# Reading an antibody interface with a bacterial lipoprotein

The starting design is an antibody Fv that the model cannot place reliably on its target, a bacterial lipoprotein. All structures and outcomes here are computed, so experiments might show something different.

Target: MGSSAGNMPPTVKVAGGTLTDPQGLTLYTFDRDTAGKSACNGGCATNWPPLMAAPGTSAMGDYSVITRDDGAKQWAYRGKPLYRFSKDAKPGERTGDNFNNAWHAATP

Starting design: VH: QVQLVESGGGVVQPGRSLRLSCAASGFTFSDDDMHWVRQAPGKGLEWVAVISGGSGRTYSVDSVKGRFTISRDNSKNTLFLQMNSLRAEDTAVYYCAKELLGYYGGNYLDVWGQGTTVTVSS VL: QSVLTQPPSVSAAPGQKVTISCSGSSSISEGYLFSWYQQLPGTAPKLLIYDDNKRPSGIPDRFSGSKSGTSTTLGITGLQTGDEADYYCGTFDNKLKAVVFGGGTKLTVL

Predicted structure:
């Protein structure tokens, strides 16, 4: 079992008190999601791109892999699917935090 | 067929409490964010509160914070609004509403109940 | 006090087109999307438009929505006497952390 931080996917980092992708872009959770299930599909996923997991990827620590409605694999943290926000342009931006009272920057 | 039915309205004196209920049917209640919206006599719509389906997080308009509590019982497909310390300005028809998921995961209310009337008067 | 401002009333004859404006205050983020609701007399509101310009199933295409900056406009073509109602715009206000509605517009069909 080899991961860059023991139990952390290589596509997830921690910066500034939040989870980020490898480029430092903030990751979010969505309040409508239930454990292991994404409610954000189609056009929603264009605006909030899922943090994709490679096919065949196994769970790591607090991170699991869910199957999206279209069959693609997505990382989840403590059961909550992870996303980026299309309007965040630079590392450290959090313009999706508290968006519509439904989207929240993911914290470790 | 998606249905929402409110109950629990009535006439009460200022400072008293009421608990509103909203019975839901025809959809998977636990998946959807649920809202309360009120309308004072002859006035427009005022959003009151939301509770998420997944996280259970709640938000409410400032004028009711500390007095009203939104909650849900997913095993009974029921949404609640506990209204404490009622004031004359809380007099309204109270609607429950189901959120429609938009492309930004937003707060669009596609199914509404018929409403229940709350009158706060001395 | 109102974050969203609508005219109190508009009127038009059957068969005509009408537009209803909704102007957002400076607290409305341009990234937030608008909705429109119809409230027929004595009934609960009904969603007409979401995500600025999308119609839920069952809403005819003679209802349309558009956005310009922090403002939105509801268009109704082929006006029918059954369209006589109150119309509300809605959005999210990030400063208030709340869903907000406009004050409503009464449409009269002459």
């Amino acid at each position: 079992m080899g991961s860059s931080a023991g139990n952390m996917p290589p596509t997830v980092k921690v910066a500034g008190g939040t989870l980020t992708d490898p480029q430092g872009l903030t990751l979010y959770t969505f309040d409508r999601d239930t454990a292991g299930k994404s409610a954000c599909n189609g056009g929603c996923a264009t605006n909030w791109p899922p943090l994709m997991a490679a096919p065949g990827t196994s769970a790591m620590g607090d991170y699991s892999v869910i199957t999206r409605d279209d069959g693609a694999k997505q990382w989840a943290y403590r059961g909550k699917p992870l996303y980026r926000f299309s309007k965040d342009a630079k590392p450290g931006e959090r313009t999706g935090d508290n968006f519509n009272n439904a989207w929240h920057a993911a914290t470790p | 067929q998606v249905q929402l039915v409110e109950s629990g309205g009535g006439v009460v004196q200022p400072g008293r409490s009421l608990r509103l209920s909203c019975a839901a049917s025809g959809f998977t209640f636990s998946d959807d964010d649920m809202h309360w919206v009120r309308q004072a006599p002859g006035k427009g719509l005022e959003w009151v509160a939301v509770i998420s389906g997944g996280s259970g997080r709640t938000y409410s308009v400032d004028s009711v914070k500390g007095r009203f509590t939104i909650s849900r019982d997913n095993s009974k497909n029921t949404l609640f609004l506990q209204m404490n310390s009622l004031r004359a300005e809380d007099t309204a028809v109270y609607y429950c509403a189901k959120e429609l998921l938009g492309y930004y995961g937003g707060n669009y209310l596609d199914v509404w109940g018929q409403g229940t009337t709350v009158t706060v008067s001395s | 006090q109102s974050v969203l401002t609508q005219p109190p009333s508009v009127s038009a004859a059957p068969g005509q087109k009408v537009t209803i404006s909704c102007s957002g205050s400076s607290s409305i983020s341009e990234g937030y999307l608008f909705s429109w609701y119809q409230q027929l007399p004595g009934t609960a509101p009904k969603l007409l438009i979401y995500d600025d310009n999308k119609r839920p199933s069952g809403i005819p295409d003679r209802f349309s929505g558009s956005k310009s900056g922090t403002s939105t406009t509801l268009g109704i073509t082929g006006l029918q006497t059954g369209d006589e109602a109150d119309y509300y715009c809605g959005t999210f206000d990030n400063k208030l952390k709340a869903v907000v509605f406009g004050g409503g517009t009464k449409l009269t069909v002459l």

HC and LC mark the binder's heavy and light chains, each numbered sequentially. Every mutant is compared with the baseline, the best design so far.

## 1. HC R57K

Judge the HC R57K mutant: does predicted binding drop?

Result: Yes, it drops. This CDR-H2 mutation keeps the positive charge, but neither design has a dependable placement, so contacts cannot explain the loss.

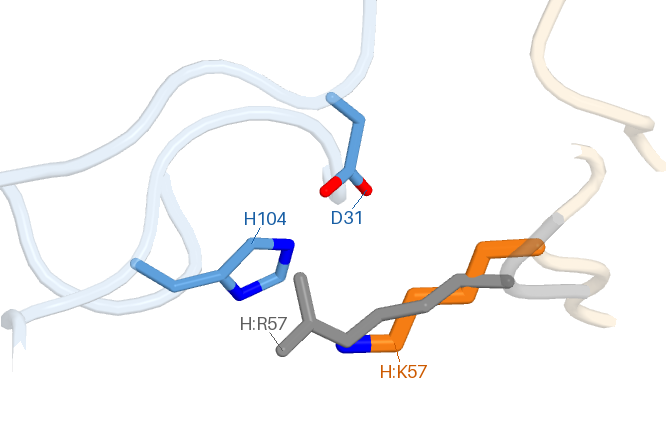
HC R57K near target Asp31 and His104, with the old side chain gray, the new one orange and target residues blue. Here and below, any dashes link polar atoms that lie close in one sampled model; the text goes by what most predictions agree on, which may be fewer bonds.

## 2. LC G31L

What does LC G31L do to binding?

Result: It greatly strengthens predicted binding and joins the baseline. The Fv now takes a defined position, with LC Leu31 in CDR-L1 against target Phe85, Lys87, Thr95 and Phe99. Leucine probably covers this partly aromatic patch as glycine cannot.

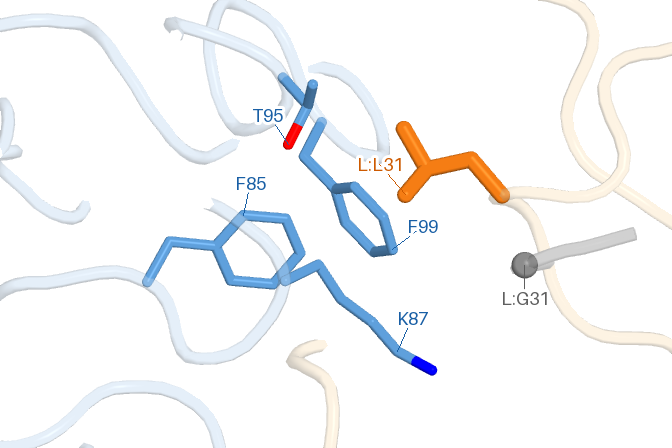
LC G31L with target Phe85, Lys87, Thr95 and Phe99.

## 3. HC S55R and HC N107Y

How does HC S55R with HC N107Y stack up against the baseline?

Result: Far behind it in predicted binding. In the baseline, HC Ser55 (CDR-H2) shares a backbone hydrogen bond with target Asp31, and HC Asn107 (CDR-H3) hydrogen-bonds to target Asn100. The mutant has no reliable placement. Either larger residue might crowd these polar contacts.

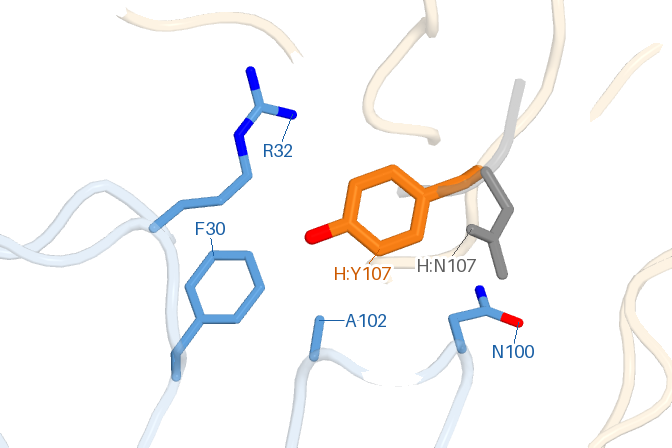
HC N107Y with target Phe30, Arg32, Asn100 and Ala102.

## 4. HC S52Y and HC E99R

Judge HC S52Y with HC E99R: does modelled binding drop?

Result: Yes, sharply. HC Ser52 in CDR-H2 hydrogen-bonds to the backbone of target Asp31, and HC Glu99 in CDR-H3 forms a salt bridge with target Arg32. Both links vanish and the Fv shifts. Added bulk, reversed charge or both could be responsible.

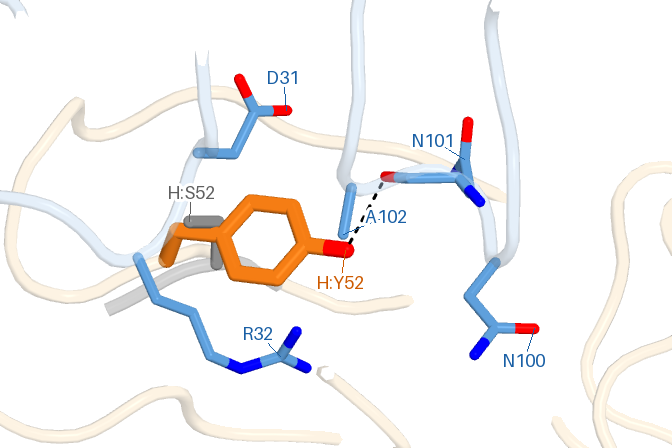
HC S52Y with target Asp31, Arg32, Asn100, Asn101 and Ala102.

## 5. LC Y32G

What does LC Y32G do to binding?

Result: It greatly weakens predicted binding. LC Tyr32 in CDR-L1 rests on target Phe99, while glycine makes no lasting contact. LC Leu31 also loses target Phe85 and Thr95, suggesting that the ring helps position its neighbor.

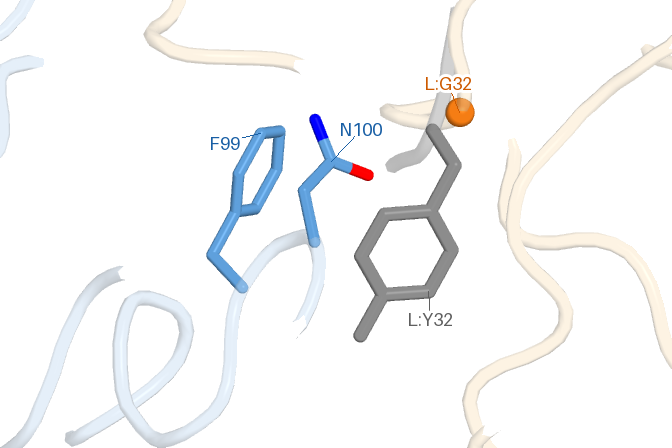
LC Y32G with target Phe99 and Asn100.

## 6. HC S52D

How does HC S52D compare with the baseline?

Result: Far behind it in computed binding. Serine's hydrogen bond to the backbone of target Asp31 gives way to two negative charges close together, which probably repel. HC Tyr59 also loses its hydrogen bond to target Asn98. Both replacements of HC Ser52 fit a preference for a small, neutral, polar residue.

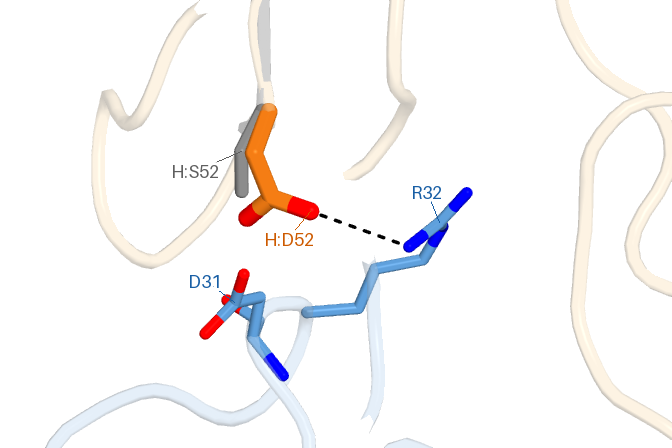
HC S52D with target Asp31 and Arg32.

## 7. HC G54A and HC Y104K

Judge HC G54A with HC Y104K: does predicted binding drop?

Result: Yes, steeply. HC Tyr104 in CDR-H3 lies against target Asn47, Phe85, Lys87 and Phe99, hydrogen-bonding to Asn47 and, through its backbone, to Trp48 and Trp103. HC Gly54 in CDR-H2 only skims the target. The mutant cannot be placed with confidence. Losing the ring is a plausible cause, though neither mutation is tested alone.

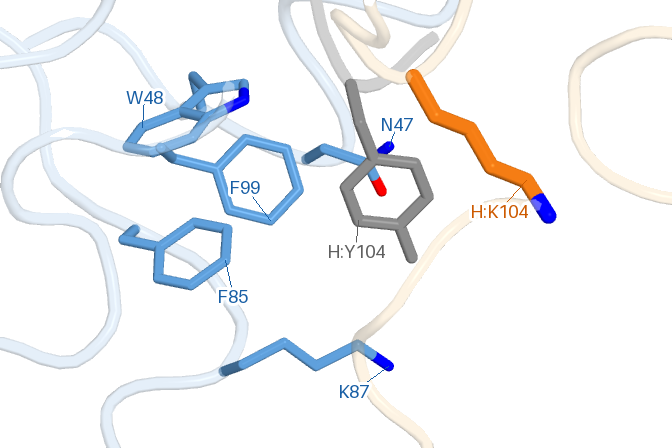
HC Y104K with target Asn47, Trp48, Phe85, Lys87 and Phe99.

## 8. HC L101E and LC F92T

What do HC L101E and LC F92T do to binding?

Result: They greatly weaken modelled binding. HC Leu101 (CDR-H3) sits against target Phe30 and Arg32, and LC Phe92 (CDR-L3) against target Asn100 and Asn101. Glutamate gains a salt bridge to target Arg32, but HC Asp32 loses its own, threonine only grazes target Asn100, and the Fv moves. The new charge pair apparently cannot offset these losses.

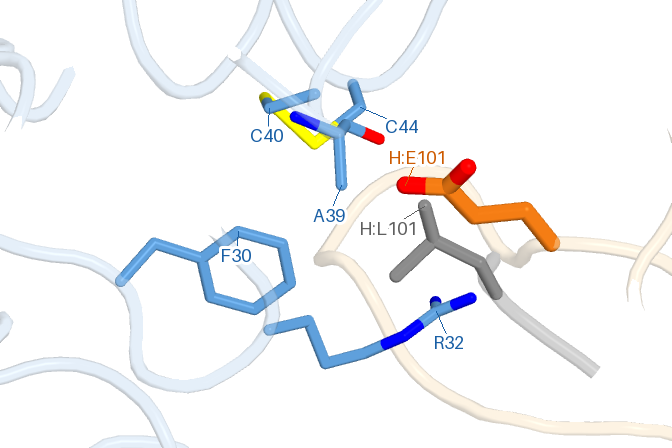
HC L101E with target Phe30, Arg32, Ala39, Cys40 and Cys44.

## 9. HC R57Y

How does HC R57Y stack up against the baseline?

Result: Far behind it in predicted binding. HC Arg57 forms a salt bridge with target Asp31 and a hydrogen bond with target His104. Tyrosine keeps neither, and the Fv shifts. Since lysine also falls short in the starting design, arginine's reach and hydrogen bonding may matter alongside its charge.

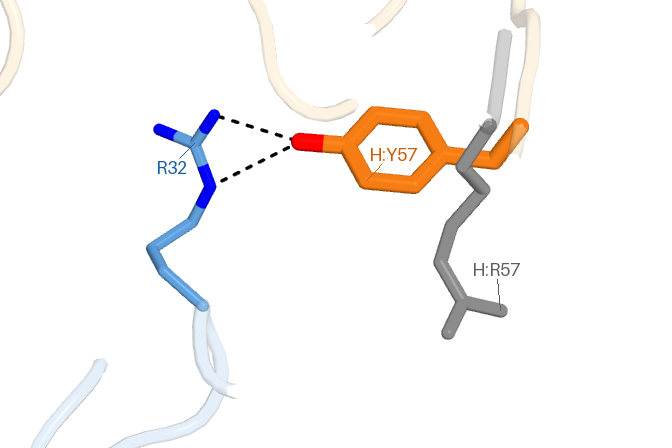
HC R57Y near target Arg32, with the old binder laid onto the new pose.

## 10. HC D33S

Judge the HC D33S mutant: does predicted binding drop?

Result: No, it climbs, and this becomes the baseline. Old and new residues at this CDR-H1 position only brush target Arg32, so the contacts leave the gain unexplained.

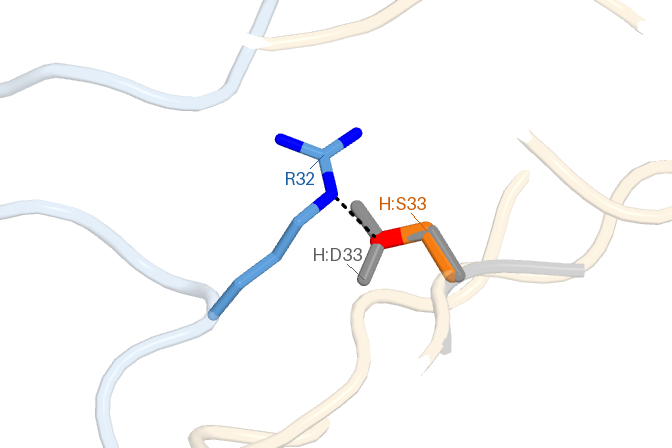
HC D33S with target Arg32.

## 11. LC K95S

What does LC K95S do to binding?

Result: Nothing notable; predicted binding holds steady, and the baseline keeps lysine. Neither residue at this CDR-L3 position stays in contact with the target, which may explain the tolerance.

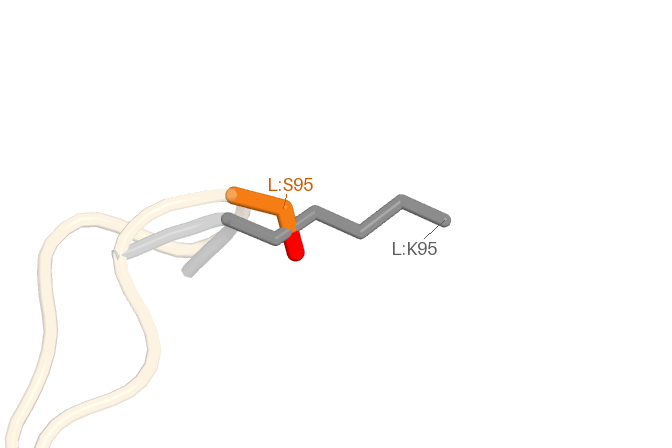
LC K95S, with no target residue near enough to draw.

## 12. HC S55G and HC Y103W

How does HC S55G with HC Y103W compare with the baseline?

Result: Far behind it in modelled binding. Glycine loses serine's backbone hydrogen bond to target Asp31, perhaps by loosening the loop. In CDR-H3, tryptophan still touches target Gly43 but lacks tyrosine's backbone hydrogen bond to target Asn47. The salt bridge from HC Glu99 to target Arg32 also breaks. Either mutation could contribute.

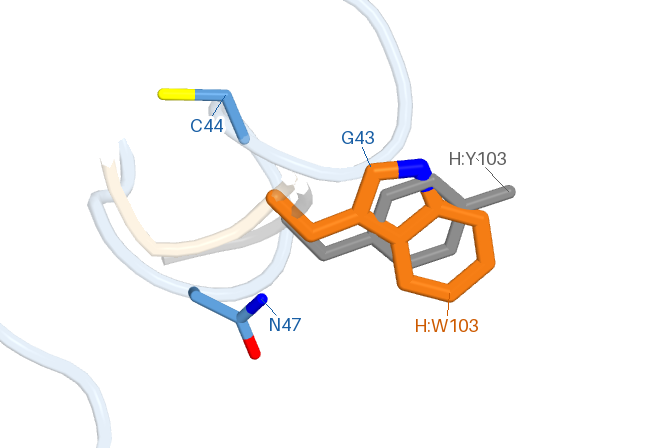
HC Y103W with target Gly43, Cys44 and Asn47.

## 13. HC D31R

Judge the HC D31R mutant: does computed binding drop?

Result: Yes, it drops. HC Asp31 in CDR-H1 lightly touches target Arg32 and Thr34. Arginine makes a backbone hydrogen bond to target Arg32 but brings positive charge near target Lys37, and repulsion may outweigh the bond.

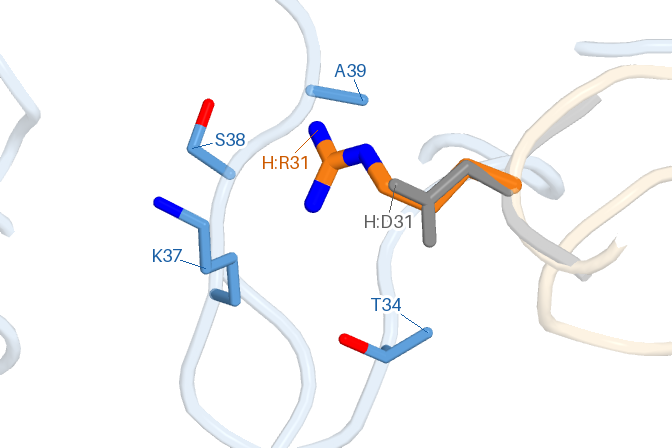
HC D31R with target Thr34, Lys37, Ser38 and Ala39.

## 14. HC Y59F and HC L109M

What do HC Y59F and HC L109M do to binding?

Result: They strengthen predicted binding, and both are kept. In CDR-H2, phenylalanine trades tyrosine's hydrogen bond to target Asn98 for packing, while staying against target Asn101. HC position 109 in CDR-H3 has no persistent target contact in either form. LC Phe92 gains target Phe99, while HC Asn107 loses its bond to the backbone of target Asn100. Closer packing may explain the gain, but neither mutation can be credited alone.

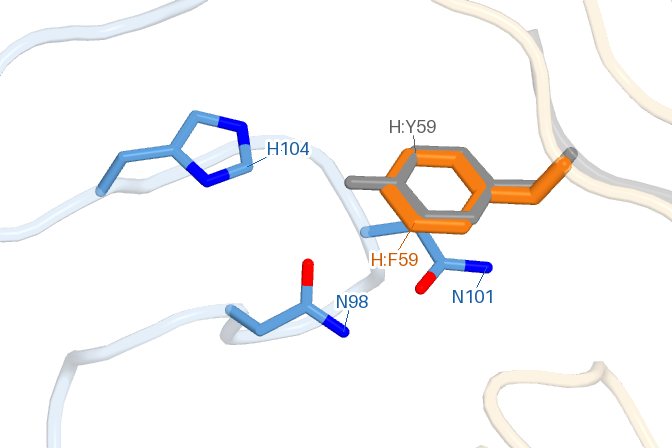
HC Y59F with target Asn98, Asn101 and His104.

## 15. HC Y103P and LC F92Y

How does HC Y103P with LC F92Y stack up against the baseline?

Result: Behind it in predicted binding. Proline keeps the contacts with target Gly43 and Asn47. LC Tyr92 adds hydrogen bonds to target Asn98 and Asn101 but leaves target Phe99, and LC Asn94 loses its bond to target Asn98. The cost could come from burying a hydroxyl or from proline constraining CDR-H3.

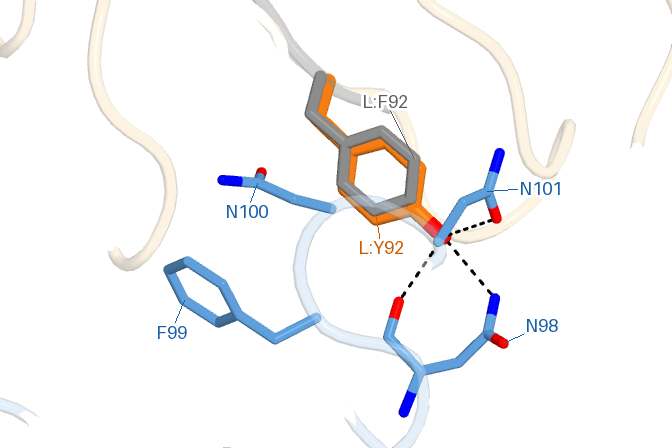
LC F92Y with target Asn98, Phe99, Asn100 and Asn101.

## Which design ranks highest?

The best design carries LC G31L with HC D33S, Y59F and L109M. Its predicted binding is far better than the starting design's, and its interface is modelled with confidence.

Final design: VH: QVQLVESGGGVVQPGRSLRLSCAASGFTFSDDSMHWVRQAPGKGLEWVAVISGGSGRTFSVDSVKGRFTISRDNSKNTLFLQMNSLRAEDTAVYYCAKELLGYYGGNYMDVWGQGTTVTVSS VL: QSVLTQPPSVSAAPGQKVTISCSGSSSISELYLFSWYQQLPGTAPKLLIYDDNKRPSGIPDRFSGSKSGTSTTLGITGLQTGDEADYYCGTFDNKLKAVVFGGGTKLTVL

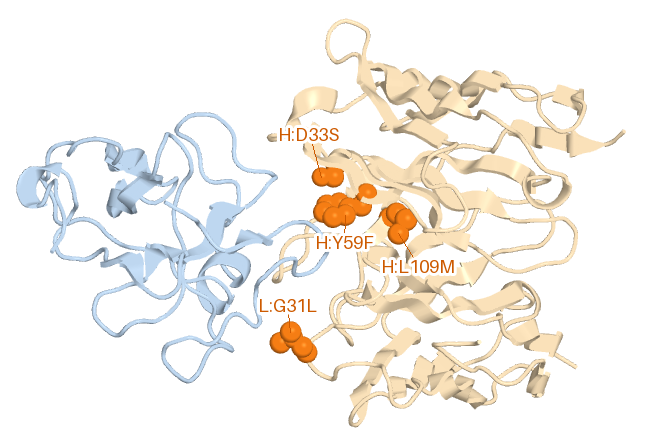
The final complex, with the target pale blue, the binder pale orange and side chains that differ from the start as orange spheres.

## What does this target want from a binder?

Around target Phe85 and Phe99, the predictions favor nonpolar and aromatic side chains: LC Leu31, LC Tyr32, LC Phe92 and HC Tyr104. Single mutations support the first two.

At target Asp31 and Arg32, they favor complementary charges from HC Arg57, Asp32 and Glu99, with small serines at HC 52 and 55 and nonpolar HC Leu101 alongside. Serine also outranks aspartate at HC 33. Along target Asn98 to Asn101, the favored design combines packing by HC Phe59 with hydrogen bonds from HC Asn107 and LC Asn94.

The predictions disfavor negative charge beside target Asp31, positive charge near target Lys37, and removing the rings around target Phe99. A new hydrogen bond or salt bridge need not improve predicted binding when existing contacts are lost with it.